# Designing a minibinder against RsfS

The surface covered by this binder spans the face of a β-sheet, a neighbouring loop and the helical C-terminal stretch of RsfS, the ribosomal silencing factor of Gammaproteobacteria. It mixes hydrophobic side chains with charged and polar ones.

Target sequence: MLREELKDFLADKADDMKAENIQIINVEGKSNVTDFMIVCTGTSKRHVASIAEHASEEVKKMGMDPLAMDGEEQGEWVILDMGTSMLHVMQEEQRELYQLEKLWG

Starting binder sequence: MTKEEEREVLEIFERLYEPVNSPVRFRAAKAIIESAAGIDERVRDYALRQLRESYERKRRAAR

Structure prediction before any mutation:
Amino acid sequence: MLREELKDFLADKADDMKAENIQIINVEGKSNVTDFMIVCTGTSKRHVASIAEHASEEVKKMGMDPLAMDGEEQGEWVILDMGTSMLHVMQEEQRELYQLEKLWG
Amino acid sequence: MTKEEEREVLEIFERLYEPVNSPVRFRAAKAIIESAAGIDERVRDYALRQLRESYERKRRAAR
């Protein structure tokens, strides 16, 4: 799967699980860590974890291997690292704490 | 950027890097700081240094 398709796939899988406020942030040329960040919000610890788990399962079905997933047990800010894209799933409290929209405005 | 804006951004970055204790979290914090818009490069460079120093300190403490 191409990296541009991957970012859209991750957003689609977050949407499948009814994630809120889904944003795709293009960081090509700004960061050497990744190319895209997909940020979305879950309504509870369980919902946040479920969104990330679903996305992870779906990329694996497409034959890809996540580099890592972190934060699933806490369900506050879960990161699915695919290398060229990163999915960030947060509860609203964490999303407000880090003010990502302000940083990327 | 104004001094007030600089202070606000640095507080956000500190909240971001202070809890970083894993490679995945480090990569995420780095990407966010690198991609932040409308900040002076000296502020970005400082935050990236603080991220690395904080992370390395926590790694040593965990051993």

The 63-residue binder meets this surface mainly through its first two helices. Every complex here is a computed model, and every outcome is a prediction rather than a measurement. Each trial makes replacements in the parent, the best design so far, and is compared with it.

## Trial 1: A37D

Binder A37, in a loop, shares a backbone hydrogen bond with target L103. After A37D, the binder is predicted to bind about as before.

D37 keeps that bond and adds a salt bridge to target K30, perhaps worth little because water competes for both charges. The parent stays.

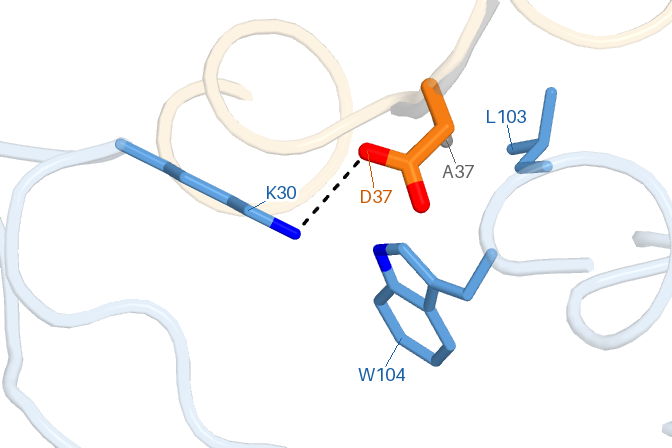
A37D with target K30, L103 and W104; in the close-ups, old side chains are gray, new ones orange and target residues blue. The close-ups each come from a single predicted structure, whose polar contacts are dashed; the description keeps to bonds found in a majority of the models.

## Trial 2: L16V

L16, on helix 1, packs against target W77 and Y98. Predicted affinity after L16V is essentially unchanged.

The shorter valine only grazes target Y98 and L100. Binder A36 gains contact with target L103, while binder E8 loses its salt bridge to target K102. These shifts may offset one another, and leucine is kept.

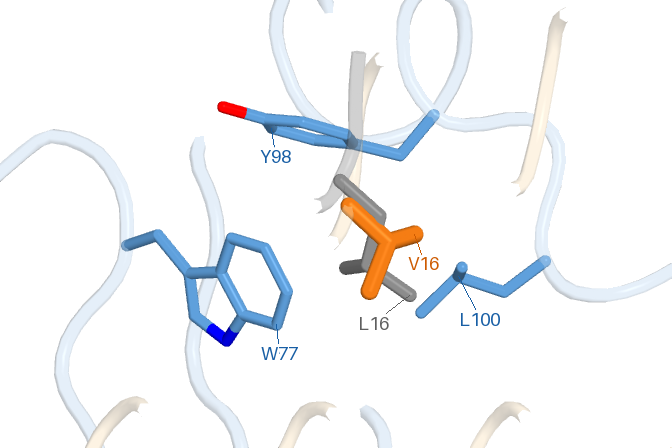
L16V with target W77, Y98 and L100.

## Trial 3: A29F

A29, on helix 2, has no steady contact with the target. The computed verdict on A29F is a large improvement in binding.

F29 packs against target W77, probably burying nonpolar surface that alanine cannot reach. Binder V9 now touches target L103, binder A28 touches target I79, and binder S22 hydrogen-bonds to target D70, although binder R25 leaves I79. This design becomes the parent.

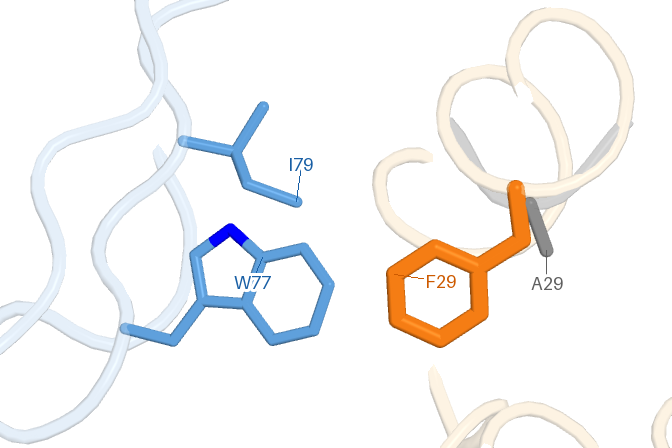
A29F with target W77 and I79.

## Trial 4: A28L

Here we examine A28L, where the binder's alanine rests on target I79 and M86 in the sheet. Modelled binding is greatly diminished.

L28 contacts target W77 and W104 instead, and on helix 1, I12, F13 and L16 each lose a contact. Leucine seems too large for the original space and may force the binder to shift. A28 is retained.

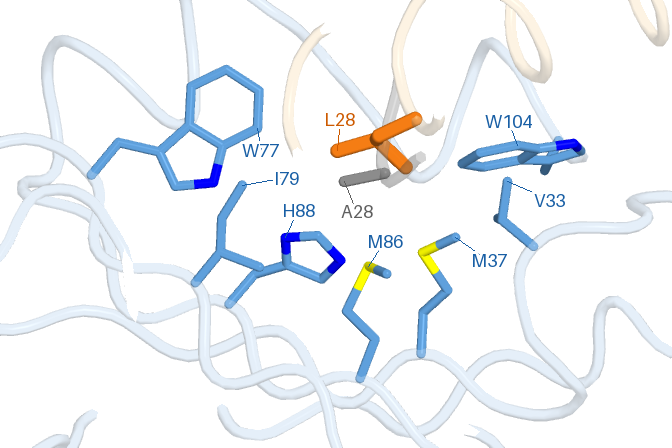
A28L with target residues including W77, I79, M86 and W104.

## Trial 5: G38E

G38 lies in a binder loop and makes no lasting target contact. With G38E, the binder is expected to bind much as it did.

Glutamate finds no partner either, which fits a position outside the interface. Binder R15 stops packing on target L97, at no apparent cost. The parent is unchanged.

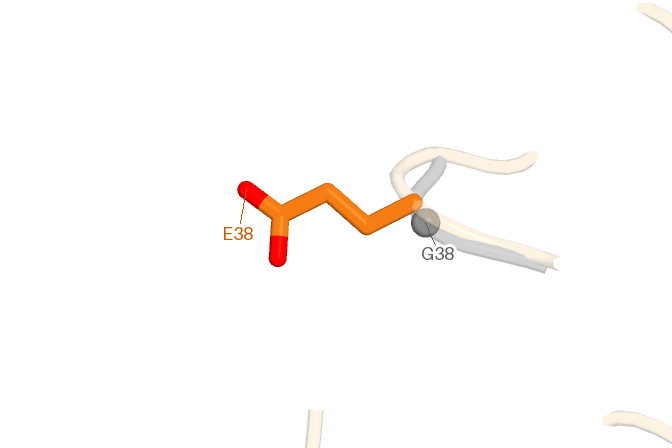
G38E, with no target residue close enough to be drawn.

## Trial 6: R25M and I32W

Both positions are on helix 2. R25 forms a salt bridge with target D70 and a hydrogen bond to the backbone of target W77, while I32 packs among target M37, W77 and L100. After both replacements, expected affinity is much reduced.

M25 lies against target W77 and I79 but makes neither polar interaction. W32 extends to target V39, M90 and Y98, and binder S35 loses its hydrogen bond to target W104. Lost charge pairing, excess bulk or both could be responsible. Neither replacement is kept.

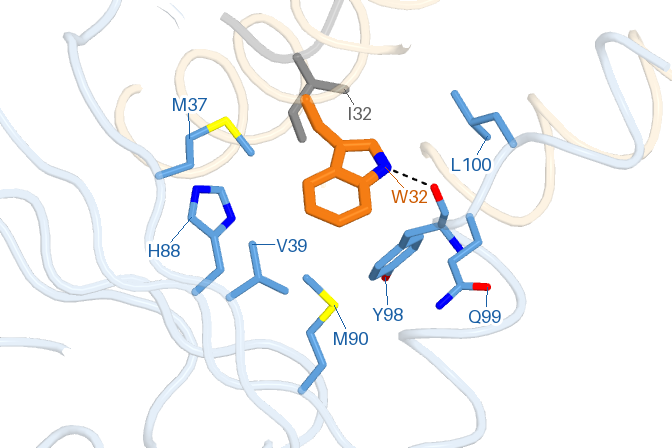
I32W with target residues including M37, V39, M90, Y98 and L100.

## Trial 7: R25E

This trial changes only R25, the partner of target D70 and the W77 backbone. The prediction for R25E is far weaker binding.

E25 places a negative charge beside D70 and loses the hydrogen bond. Attraction probably turns into repulsion, suggesting that this site suits a positive hydrogen-bond donor. Arginine stays.

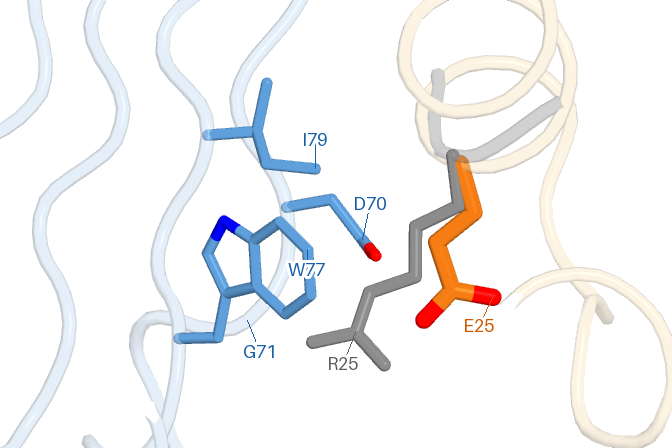
R25E with target D70, G71, W77 and I79.

## Trial 8: A28S and A31S

Binder A28 sits on target I79 and M86, and binder A31 on target V33. Replacing both with serine diminishes modelled binding.

The serines keep these contacts, and binder S31 adds a hydrogen bond to the target's own S31. However, binder I32 loses target W77 and L100. Hydroxyls may be costly to bury here, and serine favors helices less than alanine does, but the two effects and the two positions cannot be separated. Both alanines remain.

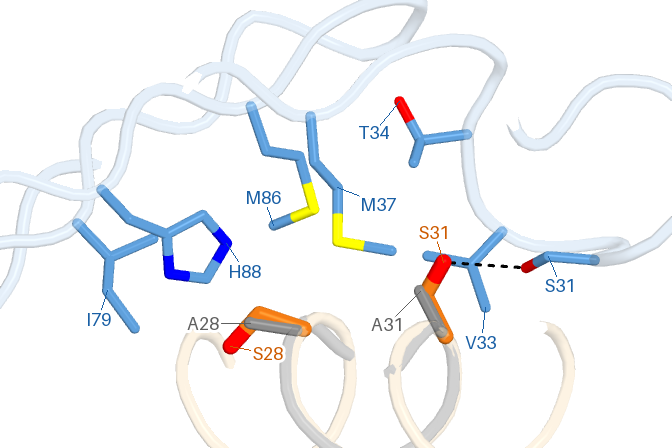
A28S and A31S with target residues including S31, V33, I79 and M86.

## Trial 9: R15L and R59M

R15, on helix 1, packs against target L97 and Y98 and hydrogen-bonds to the L97 backbone. R59, on helix 3, has no steady target contact. After R15L and R59M, the binder is predicted to bind more tightly.

L15 gives up the hydrogen bond but keeps the packing, and M59 stays out of contact. A nonpolar side chain may suit L97 and Y98 better than a charged one, though neither replacement is tested alone. Both enter the new parent.

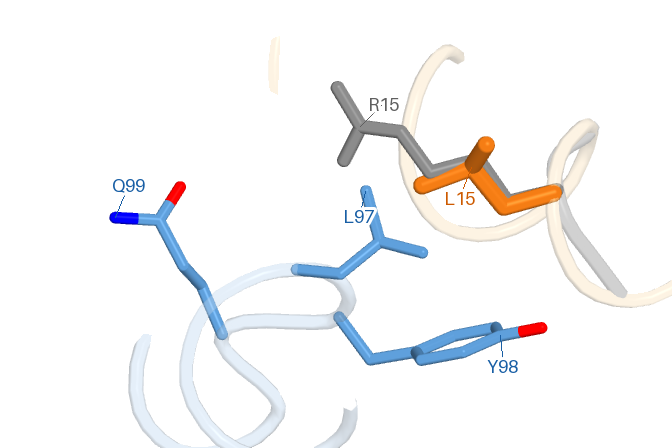
R15L with target L97, Y98 and Q99.

## Trial 10: V24I and A31Y

On helix 2, V24 covers target A68, D70 and I79, and A31 touches target V33. Computed affinity after V24I and A31Y falls sharply.

I24 keeps its neighbours and adds target D81, while Y31 only brushes target M37 and M86. Binder K30 loses target N32 and V33, and binder E34 loses its hydrogen bond to target S31. The large ring may push the target's loop away, although I24 could contribute. The parent stands.

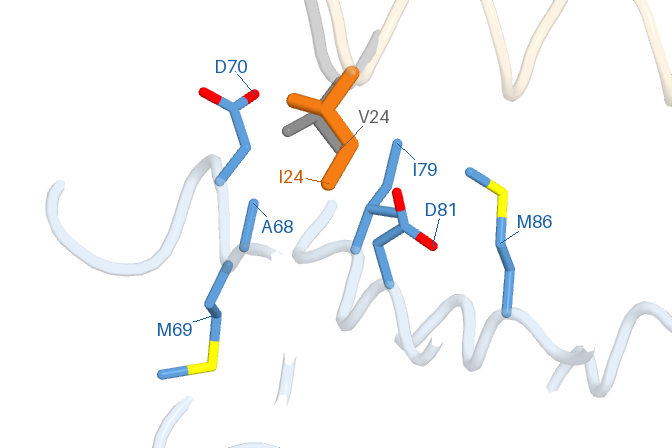
V24I with target residues including A68, D70, I79 and D81.

## Trial 11: L16F and F29Y

Binder L16 and F29 both contact target W77, and L16 also meets target Y98. With L16F and F29Y, the predicted verdict is much worse binding.

The new rings keep the same partners, but binder R25 no longer packs on target D70, nor binder A36 on target L103. Crowding around W77 or a poorly accommodated hydroxyl is plausible, but the contacts do not settle it. Neither change goes forward.

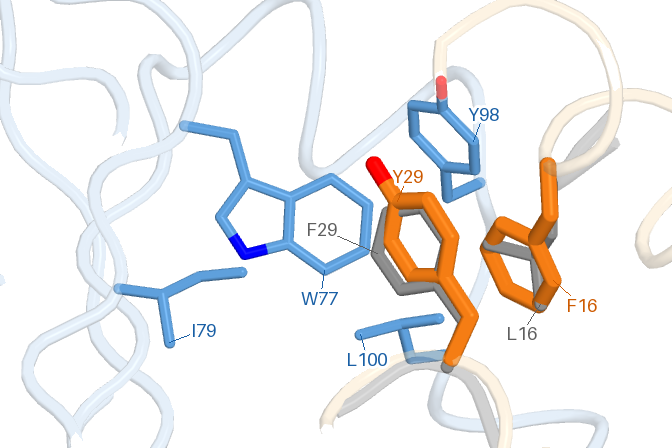
L16F and F29Y with target W77, I79, Y98 and L100.

## Trial 12: F29D

Next comes F29D, at the binder ring that lies against target W77. Binding is expected to be greatly weakened.

D29 scarcely reaches the tryptophan. A short, charged side chain presumably cannot cover this nonpolar surface, which agrees with the advantage of phenylalanine over alanine. F29 is retained.

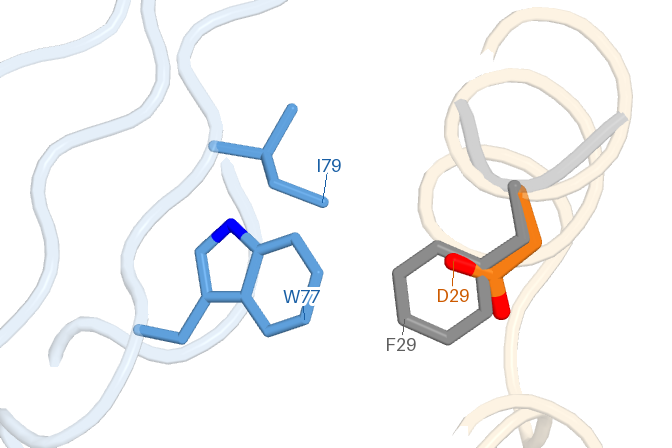
F29D with target W77 and I79.

## Trial 13: L16V

L16 still contacts target W77 and Y98, now in a parent carrying A29F, R15L and R59M. After L16V, the binder is predicted to bind far more loosely.

V16 holds Y98 but loses W77, while binder I32 loses target L100 and binder A36 loses target L103. The same replacement is neutral in trial 2, so its effect depends on context. Leucine's reach may matter more once F29 also packs on W77. L16 stays.

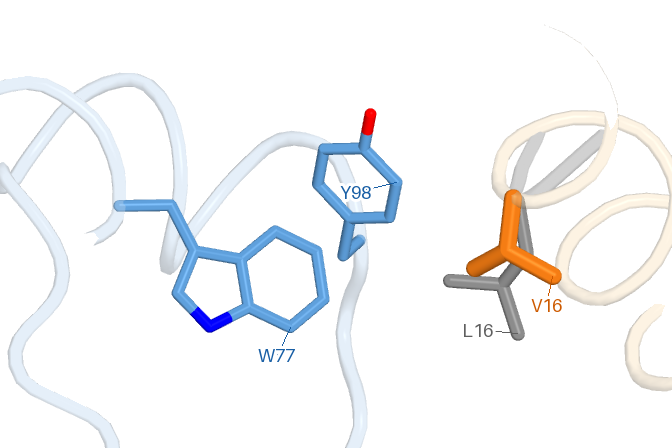
L16V with target W77 and Y98.

## Trial 14: L15Y

Binder L15 rests against target L97 and Y98. Predicted affinity after L15Y is greatly reduced.

Y15 keeps both partners and adds a backbone hydrogen bond with Y98, while binder A36 loses target L103. These contacts do not explain so large a drop. The parent keeps leucine.

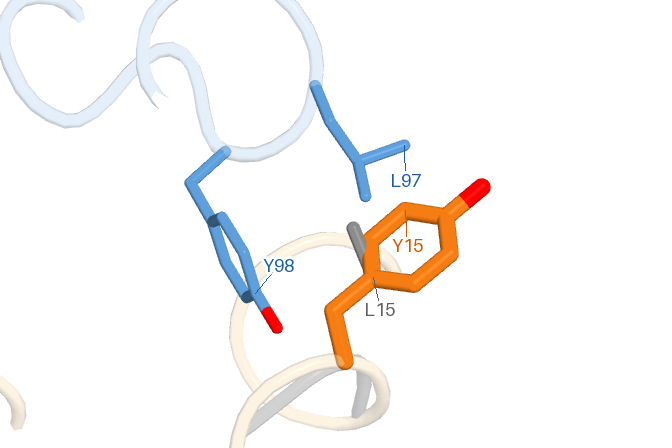
L15Y with target L97 and Y98.

## Trial 15: A28K

We return to binder A28, seated on target I79 and M86. The computed verdict on A28K is far worse binding.

The model yields no reliable arrangement of the complex, so new contacts cannot be assigned. A long, charged side chain probably fits poorly where even leucine seems too large. Alanine remains.

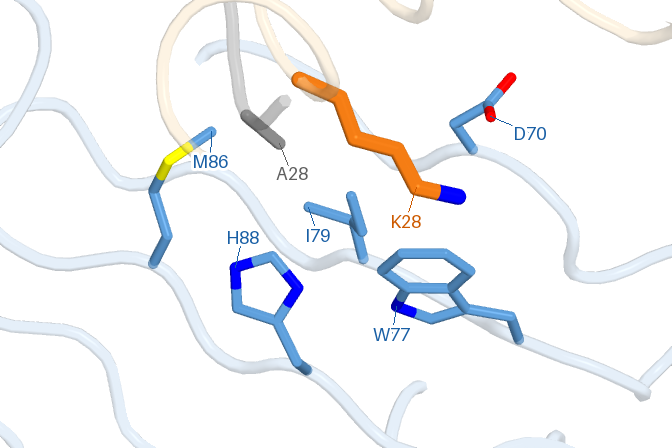
A28K with target D70, W77, I79, M86 and H88.

## Trial 16: V9Y

V9, on helix 1, touches target L103. Replacing it with tyrosine diminishes predicted binding.

Y9 still meets L103, and binder I32 gains target W104, so the contacts offer no clear reason for the decline. Valine is kept.

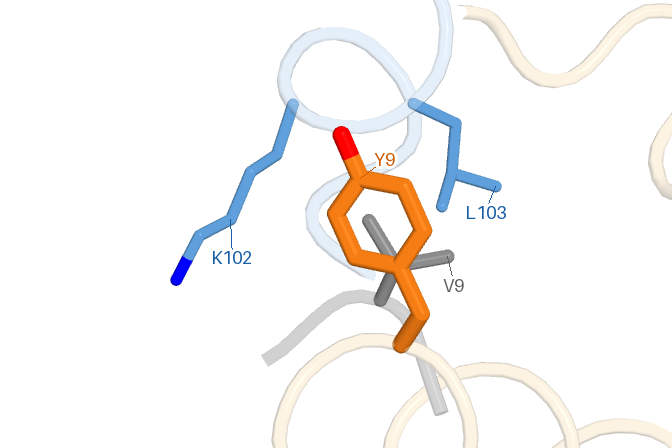
V9Y with target K102 and L103.

## The resulting design

The best design overall comes from trial 9 and carries R15L, A29F and R59M. It is predicted to bind far better than the starting binder, with a confidently modelled interface.

Final binder sequence: MTKEEEREVLEIFELLYEPVNSPVRFRAFKAIIESAAGIDERVRDYALRQLRESYERKMRAAR

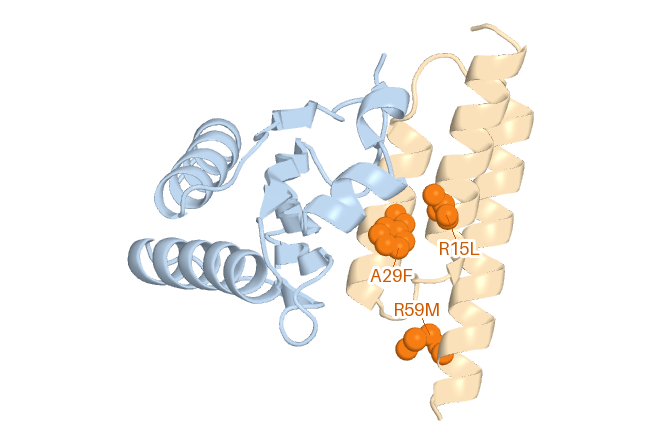
The whole final complex, with the target pale blue, the binder pale orange and side chains that differ from the start as orange spheres.

## What this target wants from a binder

The predictions favor hydrophobic cover for target W77: phenylalanine at binder position 29, supported by L16 and I32. Along the target's C-terminal stretch, they favor leucine at binder position 15 against L97 and Y98, with binder V9, I12 and F13 against L103.

Where helix 2 crosses the sheet and loop, small nonpolar side chains are favored. The evidence is clearest for alanine at binder position 28, since V24 and A31 are tested only in paired replacements.

Among polar contacts, arginine at binder position 25, facing target D70, has the best support. Binder E8 and R27 also form salt bridges with target K102 and D81, and binder K30 and E34 hydrogen-bond to the target's loop, though none of these is replaced.

The models argue against negative charge at binder positions 25 and 29, bulk at 28, tyrosine at 9 or 15, and shortening L16 in the final design. Acidic side chains at binder loop positions 37 and 38 bring no predicted benefit.